# Fitting a minibinder around a loop phenylalanine

A phenylalanine in a loop of the target, bis(5'-nucleosyl)-tetraphosphatase [asymmetrical], offers its aromatic ring to two helices of a 94-residue minibinder. The structures and binding effects described here, however plausible, are computed rather than measured.

Target sequence: MYDEISAGAVLYLIDENSEIMYLILNYNYGHWDFPKGNMELGETEIDTVFREVSEETGIVDLQIINGFRQQISYKYRKKSKLVNKAVIYYLAETKSKKVVLSFEHVNFEWQTFEKALQKLSFENSKRVLRMANEFLLTPESMKRSSVKS

Starting binder: SRDLRLAKKLIAKAQKLLAQYDAIKDDPNKLDKQADIIDDVMVTIKNLERTIKSMKAKGEPTADLDRHLKTLETRYKAAIKEHPALQAAVQAAS

In silico complex, binder last:
Amino acid sequence: MYDEISAGAVLYLIDENSEIMYLILNYNYGHWDFPKGNMELGETEIDTVFREVSEETGIVDLQIINGFRQQISYKYRKKSKLVNKAVIYYLAETKSKKVVLSFEHVNFEWQTFEKALQKLSFENSKRVLRMANEFLLTPESMKRSSVKS
Amino acid sequence: SRDLRLAKKLIAKAQKLLAQYDAIKDDPNKLDKQADIIDDVMVTIKNLERTIKSMKAKGEPTADLDRHLKTLETRYKAAIKEHPALQAAVQAAS
Repeated sequence: MYDEISAGAVLYLIDENSEIMYLILNYNYGHWDFPKGNMELGETEIDTVFREVSEETGIVDLQIINGFRQQISYKYRKKSKLVNKAVIYYLAETKSKKVVLSFEHVNFEWQTFEKALQKLSFENSKRVLRMANEFLLTPESMKRSSVKS
Repeated sequence: SRDLRLAKKLIAKAQKLLAQYDAIKDDPNKLDKQADIIDDVMVTIKNLERTIKSMKAKGEPTADLDRHLKTLETRYKAAIKEHPALQAAVQAAS
């Protein structure tokens, strides 16, 4: 069904003012997006999230938030072929604010929901951020009810 | 070691790809090929990083490989920066 599958994370921390701050990365091509990368043979989606977040940011203390998994898809051209790509996003908390960027990125920011929403370059990424922020603001009992069906 | 041999092959592959890129980088009729080569460079550098990380975990010396890696990463970043048309990689082609 898909030629390429990537996995990544909407990664957040709770700052000293109890604000939810989301990590966004500025890629060398100039766009802002979440940390993500292609799944490799033998990896689960979660394996990919941990590996790619570690490689791209140096952050290793991820707590995956149960009940959040969002897929986006799009087509692009590579080597004269049309490629169907999916990206699977998980929601993850870290307590580590320090970021050590990979060579693929020129900058990063920890931002509030509104500012991260403004800076993200793609509508699909903005949609995922809205869903993640809504998920974090939803009472736990309602989230468990939604996941079980 | 097998990792050392692989790392050397990956360095050589990246250098060859960058030479191929340099040969066509100013041709406006080859933008797709330019982008394809730079993507292959990126993948090759990522594989080199992982190989070096594996060597470090085993206690193998990596200082020379680290210097090559840094040079390759710098060259990759320069290629992207000097060709903003490579930034037009719209992933949703319709």

The ring belongs to target Phe103. Around it sit Met42, Ile45 and Lys46 from binder helix 2, and Glu73, Tyr76 and Lys77 from helix 3. Helix 2 also pairs with charged target residues, while helix 3 rests against target Asn28 and Tyr29. Each candidate is compared with the incumbent, the best design so far.

## Along helix 3

Might the binder's Glu73→Ile variant be expected to bind the target more poorly?

Prediction: No; it should bind better. Both side chains lie against target Phe103, but glutamate brings a charge with no salt-bridge partner on the target. Isoleucine probably suits the ring because it offers a hydrocarbon surface that sheds water easily. This candidate becomes the incumbent.

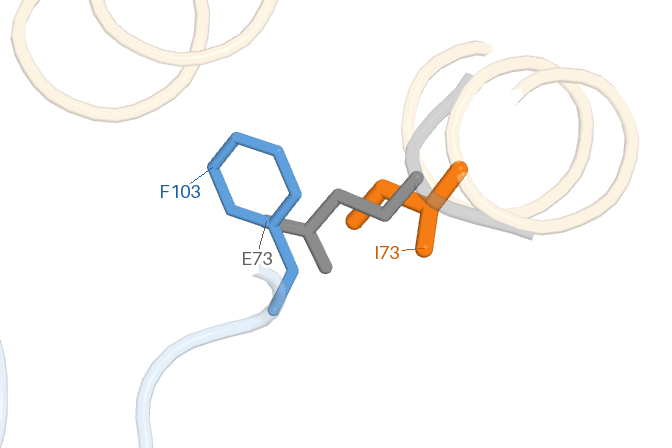
Glu73→Ile beside target Phe103, with the old side chain in gray, the new one in orange and the target in blue. Here and below, any dashes link polar atoms that lie close in one sampled model; the text follows the consensus of the predictions, so the two can differ.

True or false: relative to the incumbent, Ala88→Glu would favor binding to the target.

Prediction: False; binding should be essentially unaffected. Neither alanine nor glutamate at this helix 3 position keeps up any contact with the target, so the added charge apparently has little to act on. Ala88 stays.

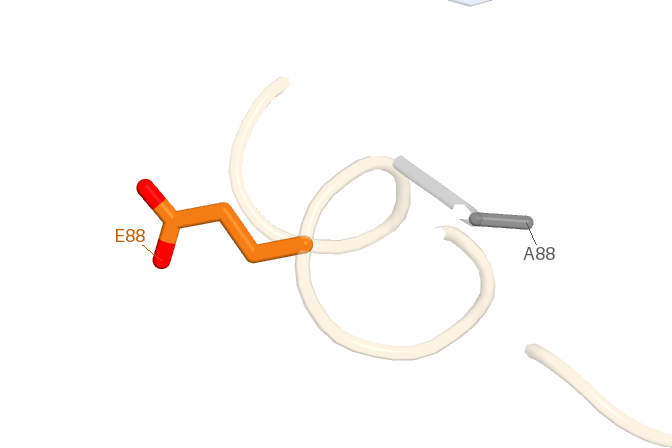
Ala88→Glu, with the old binder laid onto the new pose and no target residue near enough to draw.

If binder Tyr76→Lys were adopted, would it be worth keeping for binding purposes?

Prediction: No, predicted binding declines sharply. Tyrosine rests against target Phe103, whereas the lysine variant cannot be placed reliably on the target, leaving its contacts unknown. Trading a broad aromatic surface for a flexible, charged chain plausibly removes an important support for the ring. Tyr76 is retained.

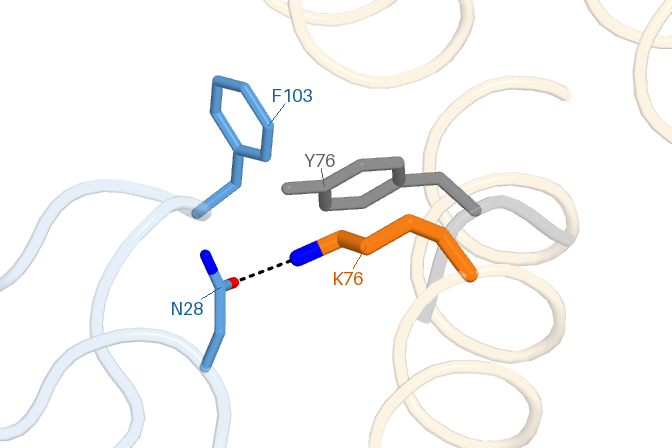
Tyr76→Lys, shown with target Asn28 and Phe103.

## Beside target Glu104 and Tyr29

Might the Met42→Arg variant be expected to bind more poorly?

Prediction: No; better binding is expected. Like methionine, arginine reaches from helix 2 to lie against target Phe103 and Glu104, and it adds a salt bridge to Glu104. A hydrocarbon stem with a positive tip seems well matched to these aromatic and acidic neighbors.

Elsewhere, binder Gln91 gains contact with target Tyr29 and a hydrogen bond to target His31. Binder Lys46 stops packing against Glu104 and approaches the like-charged target Arg51, while binder Lys77 leaves Phe103. The bridge may therefore be only part of the explanation. Arg42 is carried forward.

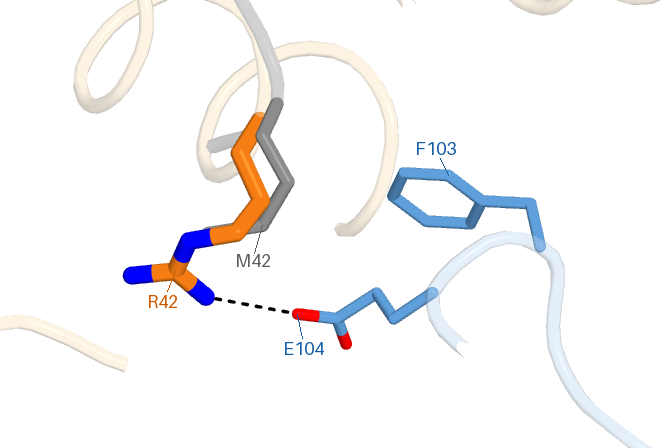
Met42→Arg, shown with target Phe103 and Glu104.

True or false: relative to the incumbent, Pro84→Met would favor binding.

Prediction: True, in the model. Proline at this helix 3 position has no lasting contact with the target, while methionine reaches target Tyr29. The binder shifts, bringing its Glu49 against target Phe103 and taking its Gln87, Val90 and Gln91 away from Tyr29. A pliable nonpolar chain suits an aromatic ring, and removing proline may also steady the helix. Met84 joins the incumbent.

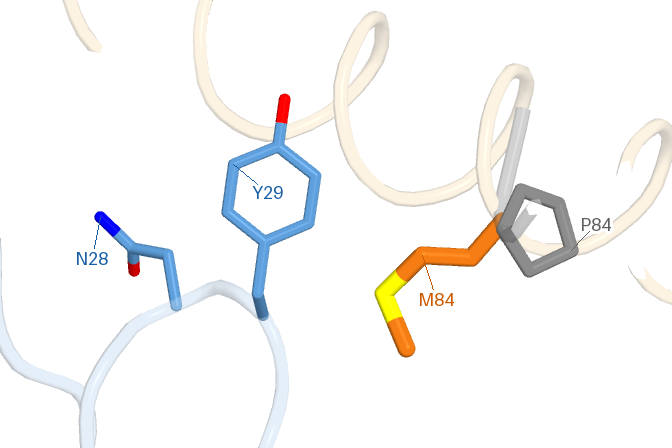
Pro84→Met, shown with target Asn28 and Tyr29.

## Where helix 2 meets the ring and the glutamates

If Lys46→Arg were adopted, would it be worth keeping?

Prediction: Not especially; computed binding barely changes. Binder Lys46 forms salt bridges with target Glu52, Glu55 and Glu104, touches Phe103 and sits near the positive Arg51. Arginine does all of this and also packs against Glu104, to no evident benefit. The incumbent keeps lysine.

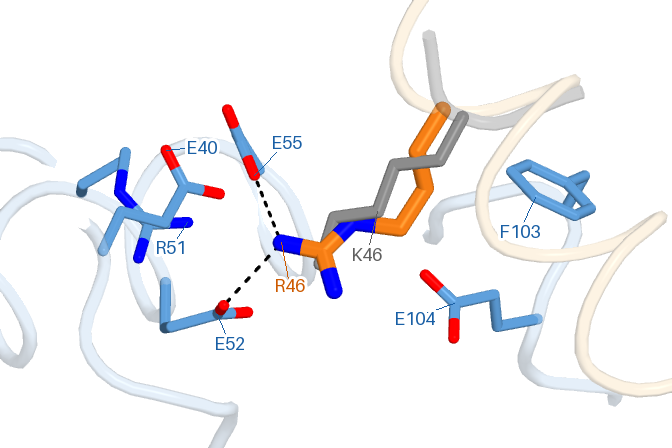
Lys46→Arg among target Glu40, Arg51, Glu52, Glu55, Phe103 and Glu104.

Might Lys46→Ile, which removes the charge at that position, be expected to weaken binding?

Prediction: No; binding should be similar. Isoleucine keeps the contact with target Phe103 but gives up the bridges to Glu52, Glu55 and Glu104. It also escapes the repulsion from target Arg51, which may offset the loss. Salt bridges often yield little net benefit because their partners must surrender contact with water. Lys46 remains, though its charge appears dispensable.

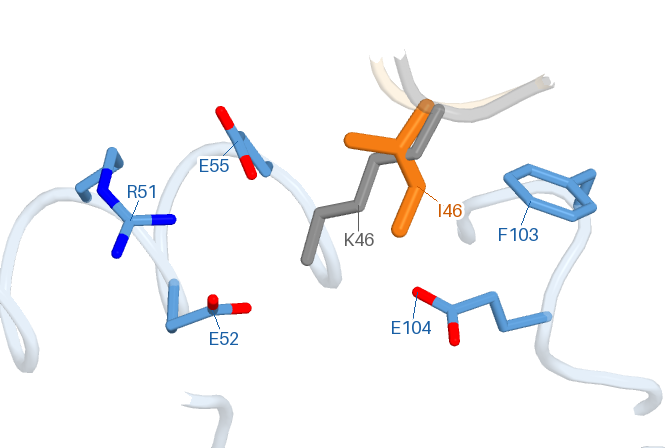
Lys46→Ile among target Arg51, Glu52, Glu55, Phe103 and Glu104.

True or false: relative to the incumbent, Ile45→Arg would favor binding.

Prediction: False; it is expected to disfavor binding severely. Isoleucine on helix 2 sits against target Phe103, and with arginine no dependable bound arrangement emerges. A long, charged side chain probably cannot be accommodated in this part of the ring's surroundings, even though arginine helps at binder position 42. Ile45 stays.

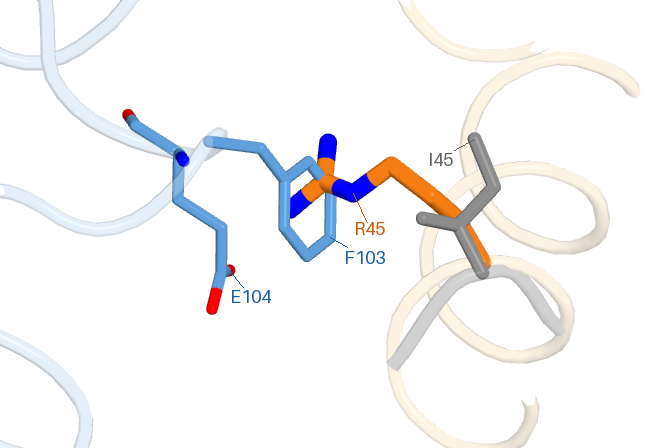
Ile45→Arg, with the variant laid onto the earlier design's pose beside target Phe103 and Glu104.

If Arg42→Val were adopted, would it be worth keeping for binding purposes?

Prediction: No, modelled binding declines. Valine still touches target Phe103 and Glu104 but cannot form arginine's salt bridge, and binder Lys46 loses its bridge to target Glu55. Binder Tyr76 gains packing and a hydrogen bond with target Asn28, and binder His83 meets target Tyr29, yet these additions apparently fail to compensate. Arg42 is retained.

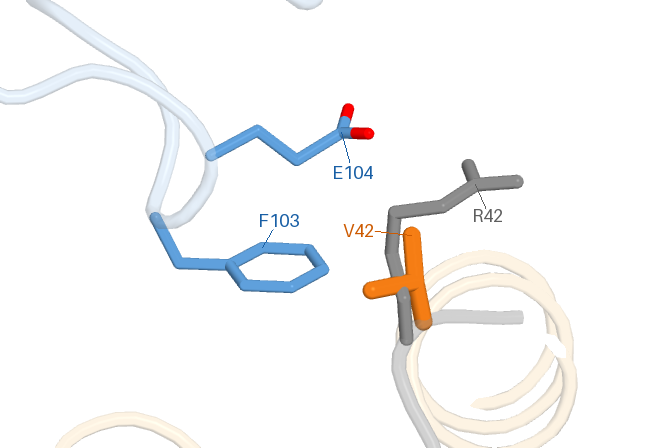
Arg42→Val, shown with target Phe103 and Glu104.

Might the Glu49→Val variant be expected to bind the target more poorly?

Prediction: No; it should bind better. Glutamate and valine at this helix 2 position both contact target Phe103. As at binder position 73, the likely benefit lies in replacing a carboxylate beside the ring with a nonpolar group. The gain comes even though binder Lys46 loses its bridge to target Glu104. This candidate becomes the incumbent.

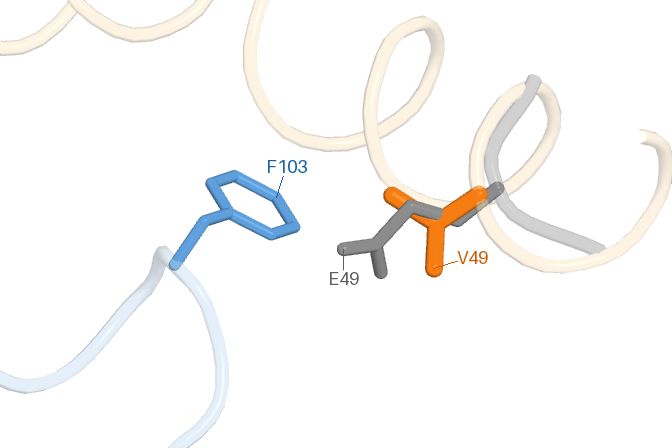
Glu49→Val beside target Phe103.

True or false: with Val49 in place, Arg42→Leu would favor binding.

Prediction: False; it should disfavor binding. Leucine preserves the packing against target Phe103 and Glu104 but forfeits the salt bridge. Binder Lys46 now packs and pairs with Glu104, while losing target Glu55. Methionine, valine and leucine have each fared worse than arginine here, which suggests that position 42 benefits from a charge of its own. Arg42 stays.

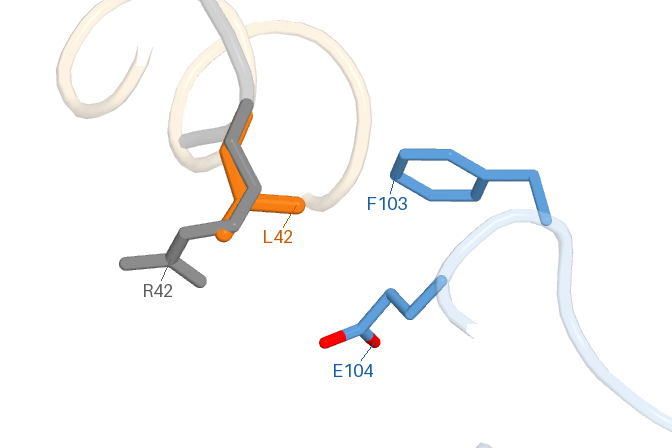
Arg42→Leu, shown with target Phe103 and Glu104.

If Lys46→Arg were adopted now that the binder carries Val49, would it be worth keeping?

Prediction: Not especially; predicted binding hardly moves. Lysine now bridges to target Glu52 and Glu55, and arginine extends that network to Glu56 and Glu104. Both touch target Phe103 and lie near Arg51. The extra pairings bring no clear reward, consistent with the indifference to isoleucine at this position. The incumbent is unchanged.

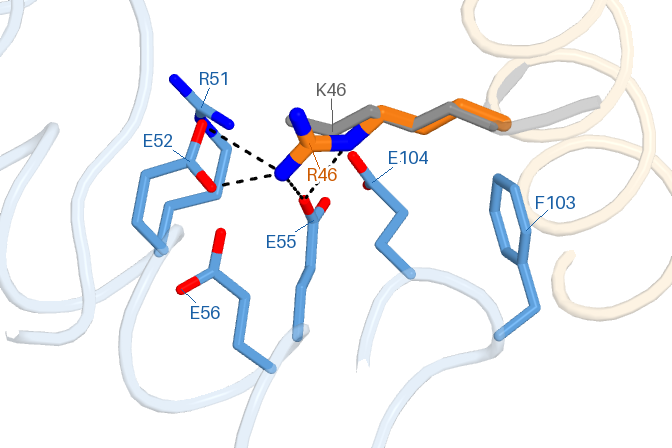
Lys46→Arg among target Arg51, Glu52, Glu55, Glu56, Phe103 and Glu104.

Might the Ile45→Tyr variant be expected to bind more poorly?

Prediction: Yes, poorer binding is expected. Tyrosine contacts target Phe103 as isoleucine does, and binder Ile38 gains a contact with target Tyr29, so the contacts alone do not explain the decline. Perhaps the larger ring or its polar hydroxyl fits awkwardly in a space suited to a compact hydrocarbon. Ile45 is kept.

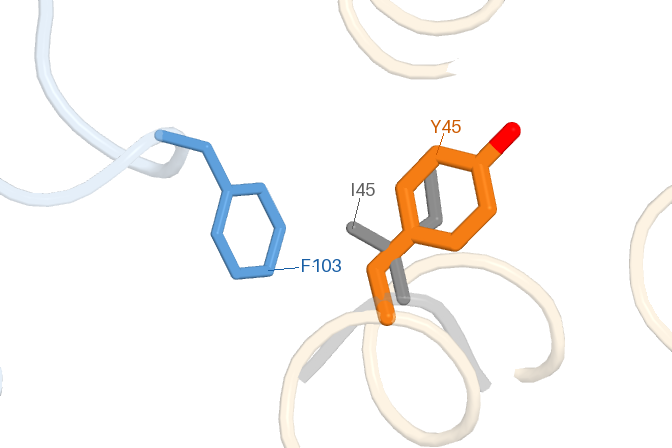
Ile45→Tyr beside target Phe103.

True or false: relative to the incumbent, Ile45→Leu would favor binding.

Prediction: False; binding should be about the same. Leucine matches isoleucine in size and nonpolar character, and it maintains the contact with target Phe103. Set beside the arginine and tyrosine results, this suggests that size and polarity matter more here than where the chain branches. Ile45 remains.

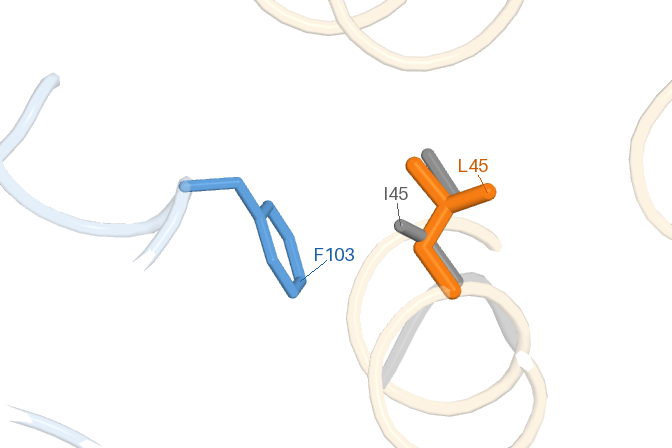
Ile45→Leu beside target Phe103.

## Helix 3 outside the contact surface

If Lys70→Glu were adopted, would it be worth keeping for binding purposes?

Prediction: Not especially; expected binding barely changes. Neither side chain at this binder position engages the target consistently, which probably explains why even a charge reversal has so little effect. Lys70 stays.

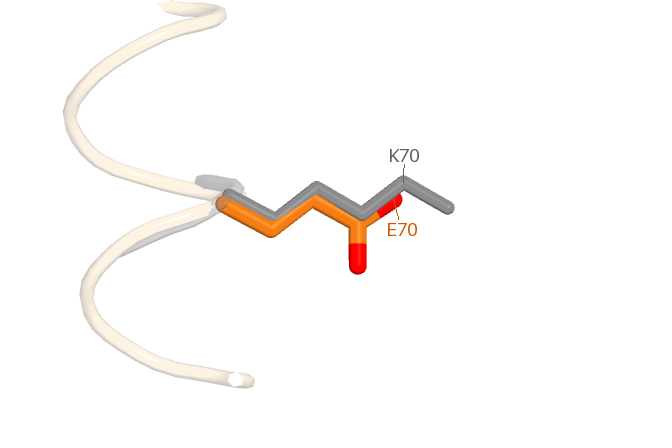
Lys70→Glu, with no target residue near enough to draw.

## What the site asks of a binder

The best design overall carries Glu73→Ile, Met42→Arg, Pro84→Met and Glu49→Val. It is predicted to bind far better than the starting design, and its interface is modelled with confidence.

Final binder: SRDLRLAKKLIAKAQKLLAQYDAIKDDPNKLDKQADIIDDVRVTIKNLVRTIKSMKAKGEPTADLDRHLKTLITRYKAAIKEHMALQAAVQAAS

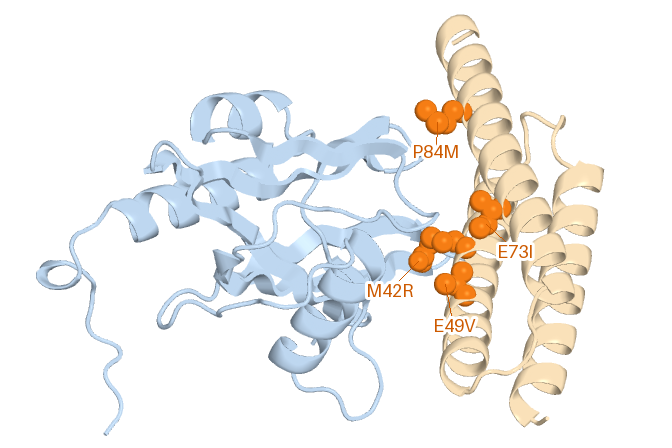
The whole final complex, with the target in pale blue, the binder in pale orange and the side chains that differ from the start as orange spheres.

The predictions favor a largely nonpolar enclosure for target Phe103: isoleucine or leucine at binder position 45, valine at 49, isoleucine at 73 and tyrosine at 76. At binder position 42 they favor arginine, which touches the ring while pairing with target Glu104. Target Tyr29 receives nonpolar packing from binder Met84, alongside the untested Ile80.

Binder Asp36 and Asp40 engage target Lys79, and binder Arg50 pairs with target Glu40 and Glu55, but no candidate tests their importance. Binder position 46 accepts lysine, arginine or isoleucine, and glutamate at 70 or 88 makes little difference.

The predictions argue most strongly against arginine at binder position 45 and lysine at 76. They also disfavor tyrosine at 45, glutamate at 49 or 73, proline at 84 and the nonpolar alternatives tried at 42. At this site, matching each side chain to its neighbors appears to matter more than accumulating contacts.